# Fitting a minibinder to a SUF system NifU family protein

An arginine stands among the hydrophobic side chains and cysteines of this site, on a bacterial SUF system NifU family Fe-S cluster assembly protein. What should a small helical binder offer such a mixed surface?

Target: MNMGGLSGLDDLNEMYESIILDHYRNPRKSEKIENSDFEINVNNPFCGDELFIQLKINEGIVDDLSISGNGCAISQSSGSLLAESIQNLNKDQILILITNVRKMMKDEDISEEDRDSLGDIEALEGVKKFPVRIKCALLGWAGLEDLIKDKMTS

Starting binder: ESIEEKMERVYNAARDAVREAKNPDDLQDLVREGRDFVKSLAGDDDRLAFRLDLFLDQLFERFFRELQ

This is the structural model for those sequences.
């Protein structure tokens, strides 16, 4: 019997679970960088999840970055997925990606092209079954959006 | 202790905690305390911890709905 097999209870797809646990156990780009151009600390006051985002920008493109933090498996794995996805992107590309992730979490239509670009980020779609965790999943994405809209003027 | 026994402990703890809560502001404390409880049950098994954590979330939502 799996844990979500009880009447009226859901569980997470095993493939999505495995992707989330991999990124939780092995967070990508989690070591802080010394000479970042921009940084932000974000937290979810309801659950205490925290992420610290550092960006190094060269000619309008993310040249290096770090995302690190503490919190639940969902917020931390989402931060890792985010960190893996934005290397070498410019501001407009990052905003499109963030918009597509928000649409995925809201059941809004995404083009086949945009969905294909998500890759392993699609594992976060499974979090929709746990509405209280959607904010955990979006913590880093919302923080990055704020940072680049405020600081990345290119 | 079996996975089923741990799930039963999570179920009973969630039910009792929701019945003691008085208002929505208590949900924040319940979520945080629940994460600590789940970690103590799972030990080093982070897959089990993650599964119990999600199970607890569904229980909180179910039990709060039943009080309405």
């Amino acid at each position: 019997m799996n844990m979500g097999g009880l009447s009226g209870l859901d569980d997470l797809n095993e493939m999505y679970e495995s992707i989330i646990l991999d990124h939780y156990r092995n967070p990508r780009k989690s070591e802080k960088i010394e000479n970042s151009d921009f940084e932000i600390n974000v937290n979810n006051p309801f659950c205490g999840d925290e992420l610290f985002i550092q960006l190094k920008i060269n000619e309008g493109i993310v040249d290096d970055l770090s995302i690190s933090g503490n919190g639940c498996a969902i917020s931390q794995s989402s931060g890792s997925l985010l960190a893996e996805s934005i290397q070498n992107l410019n501001k407009d590309q990052i905003l499109i990606l963030i918009t597509n992730v928000r649409k995925m979490m809201k059941d809004e239509d995404i083009s086949e092209e945009d969905r294909d670009s998500l890759g392993d980020i699609e594992a976060l779609e499974g979090v929709k079954k746990f509405p209280v965790r959607i904010k955990c999943a979006l913590l880093g994405w919302a923080g990055l959006e704020d940072l680049i809209k405020d600081k990345m003027t290119s | 202790e079996s996975i089923e026994e741990k799930m039963e402990r999570v179920y009973n703890a969630a039910r009792d905690a929701v019945r003691e809560a008085k208002n929505p502001d208590d949900l924040q404390d319940l979520v945080r305390e629940g994460r600590d409880f789940v970690k103590s049950l799972a030990g080093d098994d982070d897959r089990l911890a993650f599964r119990l954590d999600l199970f607890l979330d569904q229980l909180f939502e179910r039990f709060f709905r039943e009080l309405q």

Every structure here is a model, and every effect on binding an estimate that no experiment has tested. Each variant is built on the current lead and compared with it.

## The binder's third helix, facing Arg25 and Arg133

Is Asp46Ser neutral for binding?

Result: No, it is predicted to be very detrimental. The binder's Asp46 forms a salt bridge with target Arg25, and with serine the model finds no reliable binding position. The missing negative charge is the likely cause.

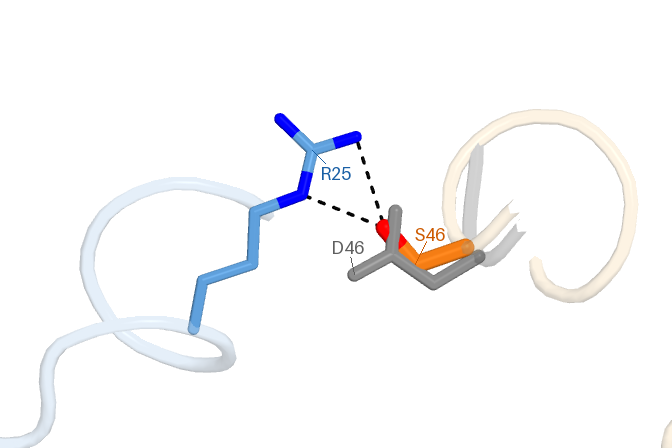
Asp46Ser beside target Arg25, with the old side chain gray, the new one orange and target residues blue. Each close-up shows one of several predicted models, with close polar atoms joined by dashes; only those that persist from model to model count as bonds in the text.

Compared with the current lead, does Leu52Phe improve binding?

Result: No, predicted binding is on a par, so the lead stands. Leucine touches target Met3, whereas phenylalanine makes no lasting contact, and binder Arg51 also lets go of Met3. These contacts seem dispensable.

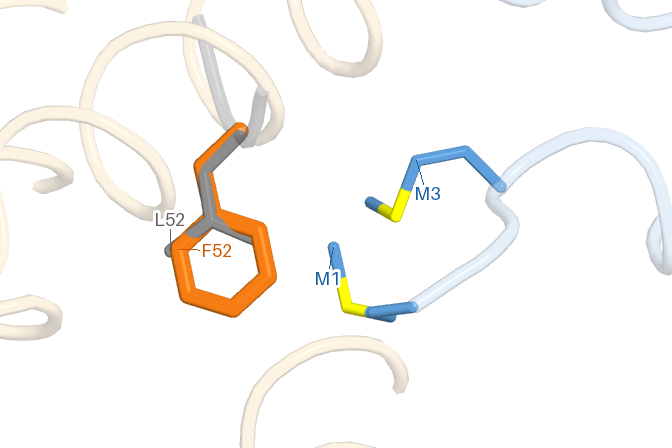
Leu52Phe with target Met1 and Met3.

Do Glu4Ser, Arg47Asn and Phe50Tyr together strengthen binding?

Result: No, modeled binding gets much weaker, with no dependable placement. Binder Glu4 has no stable contact to lose, but Arg47 pairs with target Glu17, and Phe50 fills a largely hydrophobic patch formed by target Leu12, Glu17, Ile20, Leu21, Ala73 and Ile74. Removing the charge or burying a hydroxyl could each be costly.

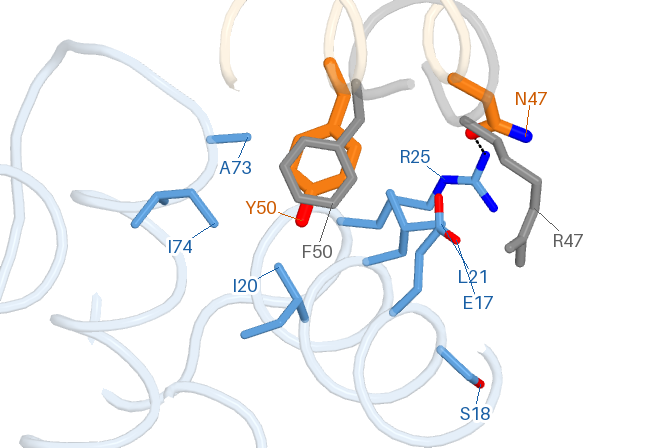
Phe50Tyr and Arg47Asn near target Glu17, Ile20, Leu21 and Ile74.

After Asp57His, how well does the binder bind?

Result: Far less well, by prediction. The binder's aspartate rests against target Arg133 and pairs with its charge; the histidine variant cannot be placed with confidence. The ring may fit poorly here, though the contacts leave the cause open.

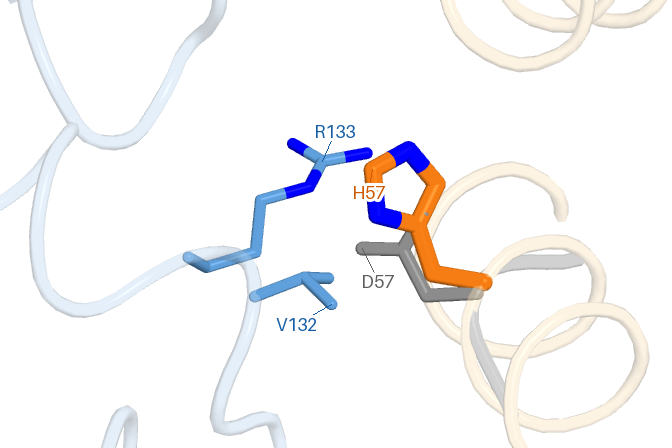
Asp57His, overlaid on the earlier design's pose, with target Val132 and Arg133.

For Asp57Val, which way does binding move?

Result: Upward in the prediction, making this the current lead. Valine gives up the salt bridge and nestles against target Val132, as binder Leu27 and Val31 now do too. A compact hydrophobic cluster apparently outweighs both that bridge and the lost hydrogen bonds from binder Gln28 and Arg32 to the backbone of target Pro45.

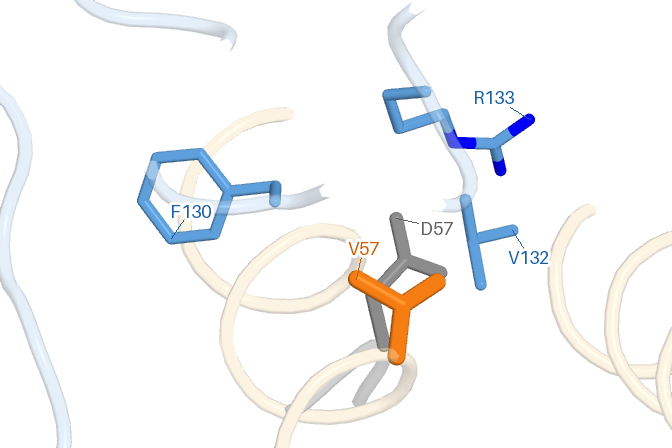
Asp57Val with target Phe130, Val132 and Arg133.

## Around target Pro131, Leu21 and Glu17

Is the combination of Arg15Glu, Asp46Ser and Glu61Arg neutral?

Result: No, it is computed to be severely detrimental, and no credible complex emerges. In the lead, binder Arg15 has no regular target contact, and Glu61 lies against target Pro131 and Val132. Asp46Ser is the natural suspect, having already hurt alone, but the other mutations may contribute.

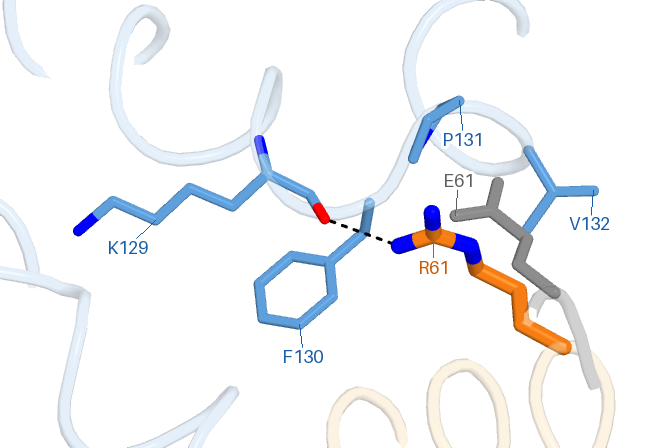
Glu61Arg near target Lys129, Phe130, Pro131 and Val132.

Does a variant with Ser2Thr, Phe50Leu and Glu61Arg improve on the lead?

Result: Yes, predicted binding improves, and all three mutations carry forward. Binder position 2 stays clear of the target, while Arg61 retains the packing on target Pro131 and Val132. Leu50 touches less than phenylalanine did, keeping only target Leu21 and Ile74. The contacts do not explain the gain, and no single mutation can claim it.

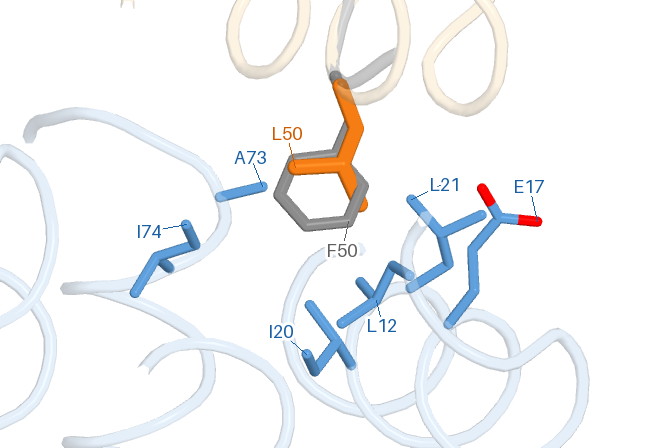
Phe50Leu with target Leu12, Ile20, Leu21 and Ile74.

Does Asp46Ser strengthen binding in this new lead?

Result: No, modeled binding gets weaker. This time the complex holds: serine still touches target Tyr24 and makes a hydrogen bond to Arg25. A neutral hydroxyl seems only a partial substitute for the aspartate's salt bridge.

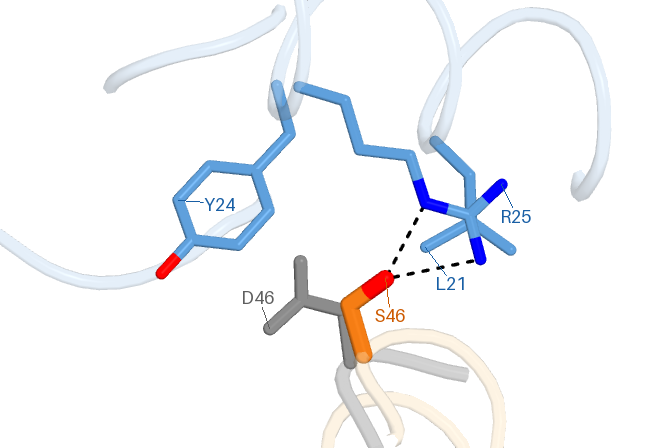
Asp46Ser with target Leu21, Tyr24 and Arg25.

After Asp46Glu, Leu50Ile and Gln58Met, how does the binder fare?

Result: Probably far worse, as the model settles on no trustworthy arrangement. Glutamate keeps the charge facing target Arg25 but reaches farther, and isoleucine branches closer to the backbone beside target Leu21 and Ile74. Methionine cannot reproduce the side-chain hydrogen bonding of binder Gln58, which bonds to the backbone of target Asp10. Any of these could be responsible.

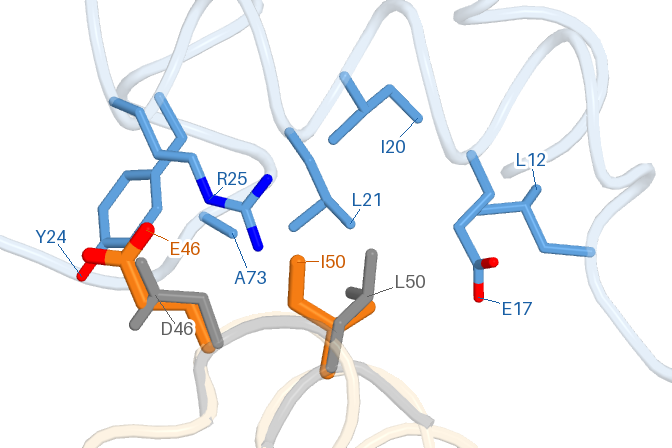
Leu50Ile and Asp46Glu, overlaid on the earlier design's pose, near target Leu21, Tyr24 and Arg25.

In which direction does Arg51Lys shift binding?

Result: Downward, according to the model. Lysine preserves the salt bridge with target Glu17 but loses arginine's packing against it. The broad, flat guanidinium group seems to supply something beyond charge.

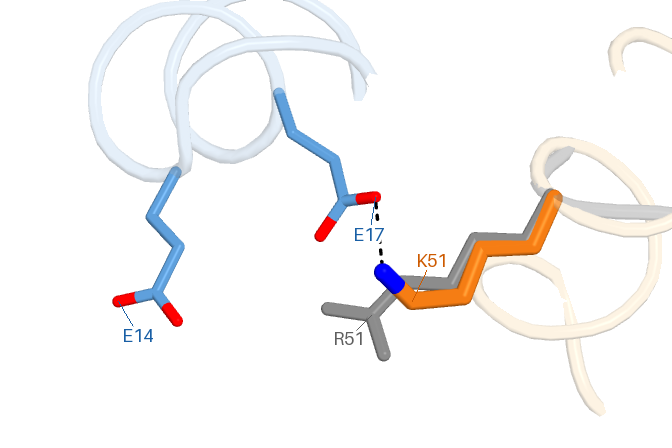
Arg51Lys with target Glu14 and Glu17.

## The target's Phe130 to Arg133 stretch and its surroundings

Is Asp53Phe a neutral change?

Result: No, the predicted harm is large, and the binder's placement becomes uncertain. Its Asp53 forms a salt bridge with target Arg133. A bulky, uncharged ring removes that pairing and may also crowd the arginine.

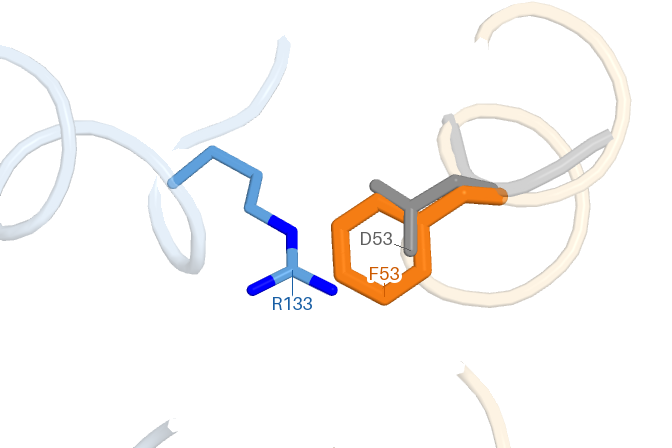
Asp53Phe, overlaid on the earlier design's pose, beside target Arg133.

Do Gln28Ala and Val57Ser improve on the current lead?

Result: No, computed binding declines. Ala28 still touches target Phe46 but lacks the hydrogen bond to the Pro45 backbone that glutamine makes in this lead. Ser57 keeps target Val132 and loses Arg133, while binder Val31 and Arg61 come away from Val132. A polar serine plausibly loosens this cluster, although the mutations are not separated.

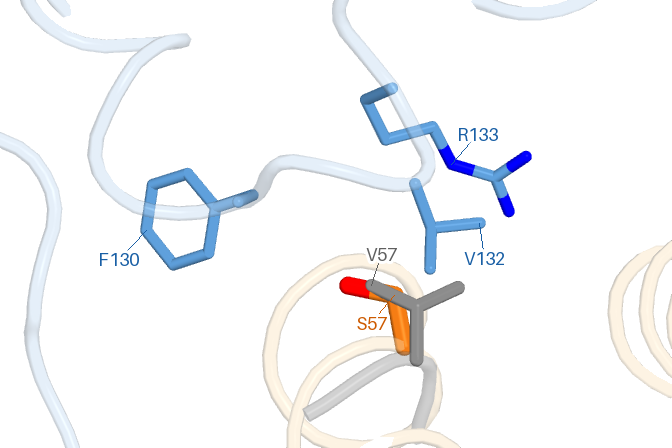
Val57Ser with target Phe130, Val132 and Arg133.

Does Leu54Phe strengthen binding?

Result: No, binding is predicted to weaken sharply, with no convincing complex. The binder's leucine sits against target Leu12 and Phe130. Phenylalanine is also hydrophobic, so its size and rigidity are the likelier problem.

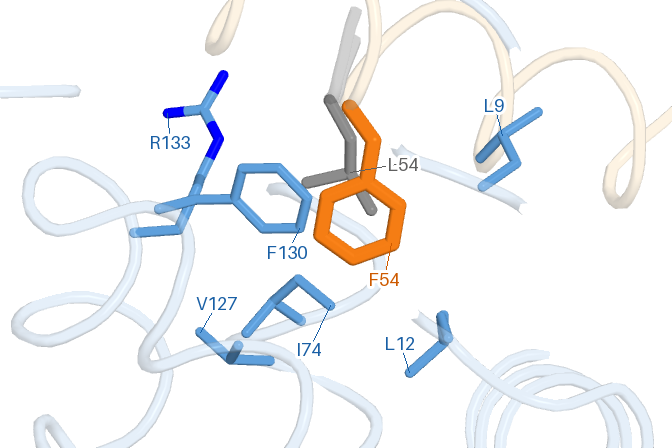
Leu54Phe, overlaid on the earlier design's pose, near target Leu12, Ile74 and Phe130.

After Gln28Ala, Leu50Phe and Arg62Lys, how well does the binder bind?

Result: Much less well, the model suggests. Ala28 again keeps only target Phe46, and Phe50 regains its broad patch. Lys62, however, loses arginine's hydrogen bonds to the backbone of target Gly5 and Ser7, and its packing on Leu9. Binder Leu54 also leaves target Leu12, and Gln58 leaves Leu9. Blame cannot be assigned, but wider contact at one position evidently guarantees nothing.

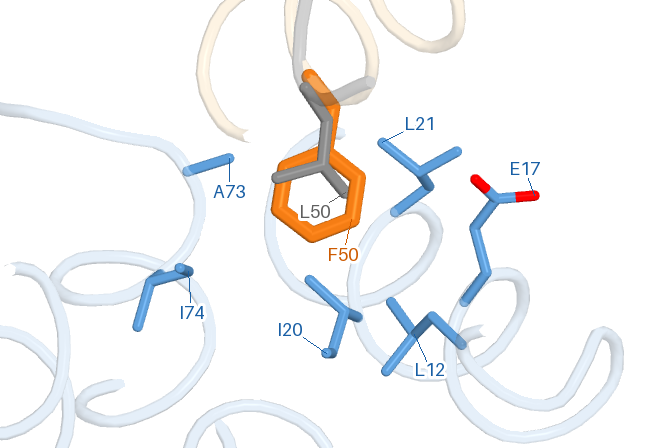
Leu50Phe with target Leu12, Ile20, Leu21 and Ile74.

With Gln28Ala and Arg35Glu, which way does binding go?

Result: Upward in the model, and this variant becomes the current lead. Ala28 stays on target Phe46. Binder position 35 gives up a salt bridge with target Asp49 and a hydrogen bond to the Cys47 backbone, and instead packs and pairs with Arg133. That pairing may outweigh glutamate's repulsion from Asp49, though neither mutation is tested alone.

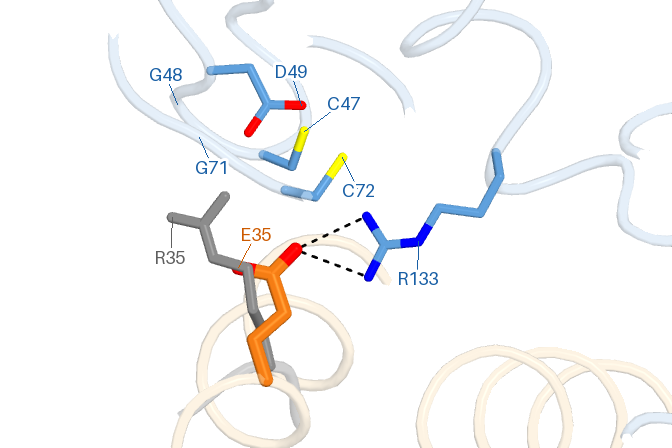
Arg35Glu near target Cys47, Asp49, Cys72 and Arg133.

Are Leu52Gln, Asp53Lys and Leu54Ala together neutral?

Result: No, they are predicted to be highly detrimental, leaving no reliable binding position. Binder Leu52 has no persistent contact in the lead. Lys53, though, puts a positive charge where aspartate pairs with target Arg133, and Ala54 removes most of the side chain meeting target Leu12 and Phe130. Either could plausibly upset the interface.

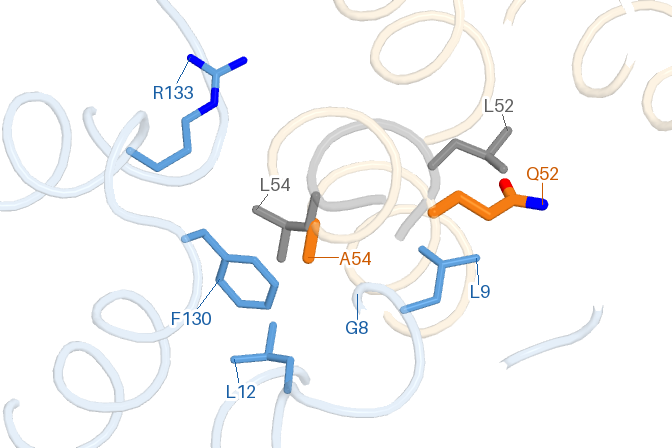
Leu54Ala and Leu52Gln, overlaid on the earlier design's pose, near target Leu9, Leu12 and Phe130.

## What this target wants

The best design carries Ser2Thr, Gln28Ala, Arg35Glu, Phe50Leu, Asp57Val and Glu61Arg. It is predicted to bind far better than the starting binder, through a confidently modeled interface.

Final binder: ETIEEKMERVYNAARDAVREAKNPDDLADLVREGEDFVKSLAGDDDRLALRLDLFLVQLFRRFFRELQ

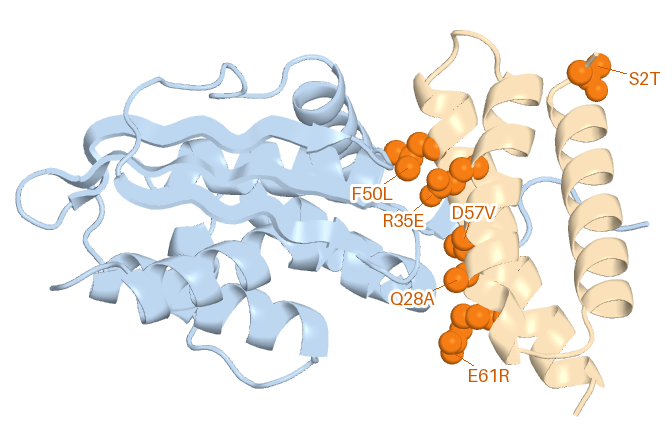
The final complex, with the target pale blue, the binder pale orange and side chains that differ from the start as orange spheres.

The predictions favor modestly sized hydrophobic side chains along the binder's third helix: Leu54 against target Leu12 and Phe130, Val57 against Val132, and, on evidence from combined mutations, Leu50 against Leu21 and Ile74. From the second helix, binder Leu27, Ala28 and Val31 cover target Phe46.

Around these they favor matched charges: binder Asp46 for target Arg25, Arg47 and Arg51 for Glu17, and Asp53, probably helped by Glu35, for Arg133. They discourage rings at binder positions 53, 54 and 57, serine at 46 and lysine at 51. A salt bridge is not always the best choice, however: at position 57, compact nonpolar packing is predicted to serve better.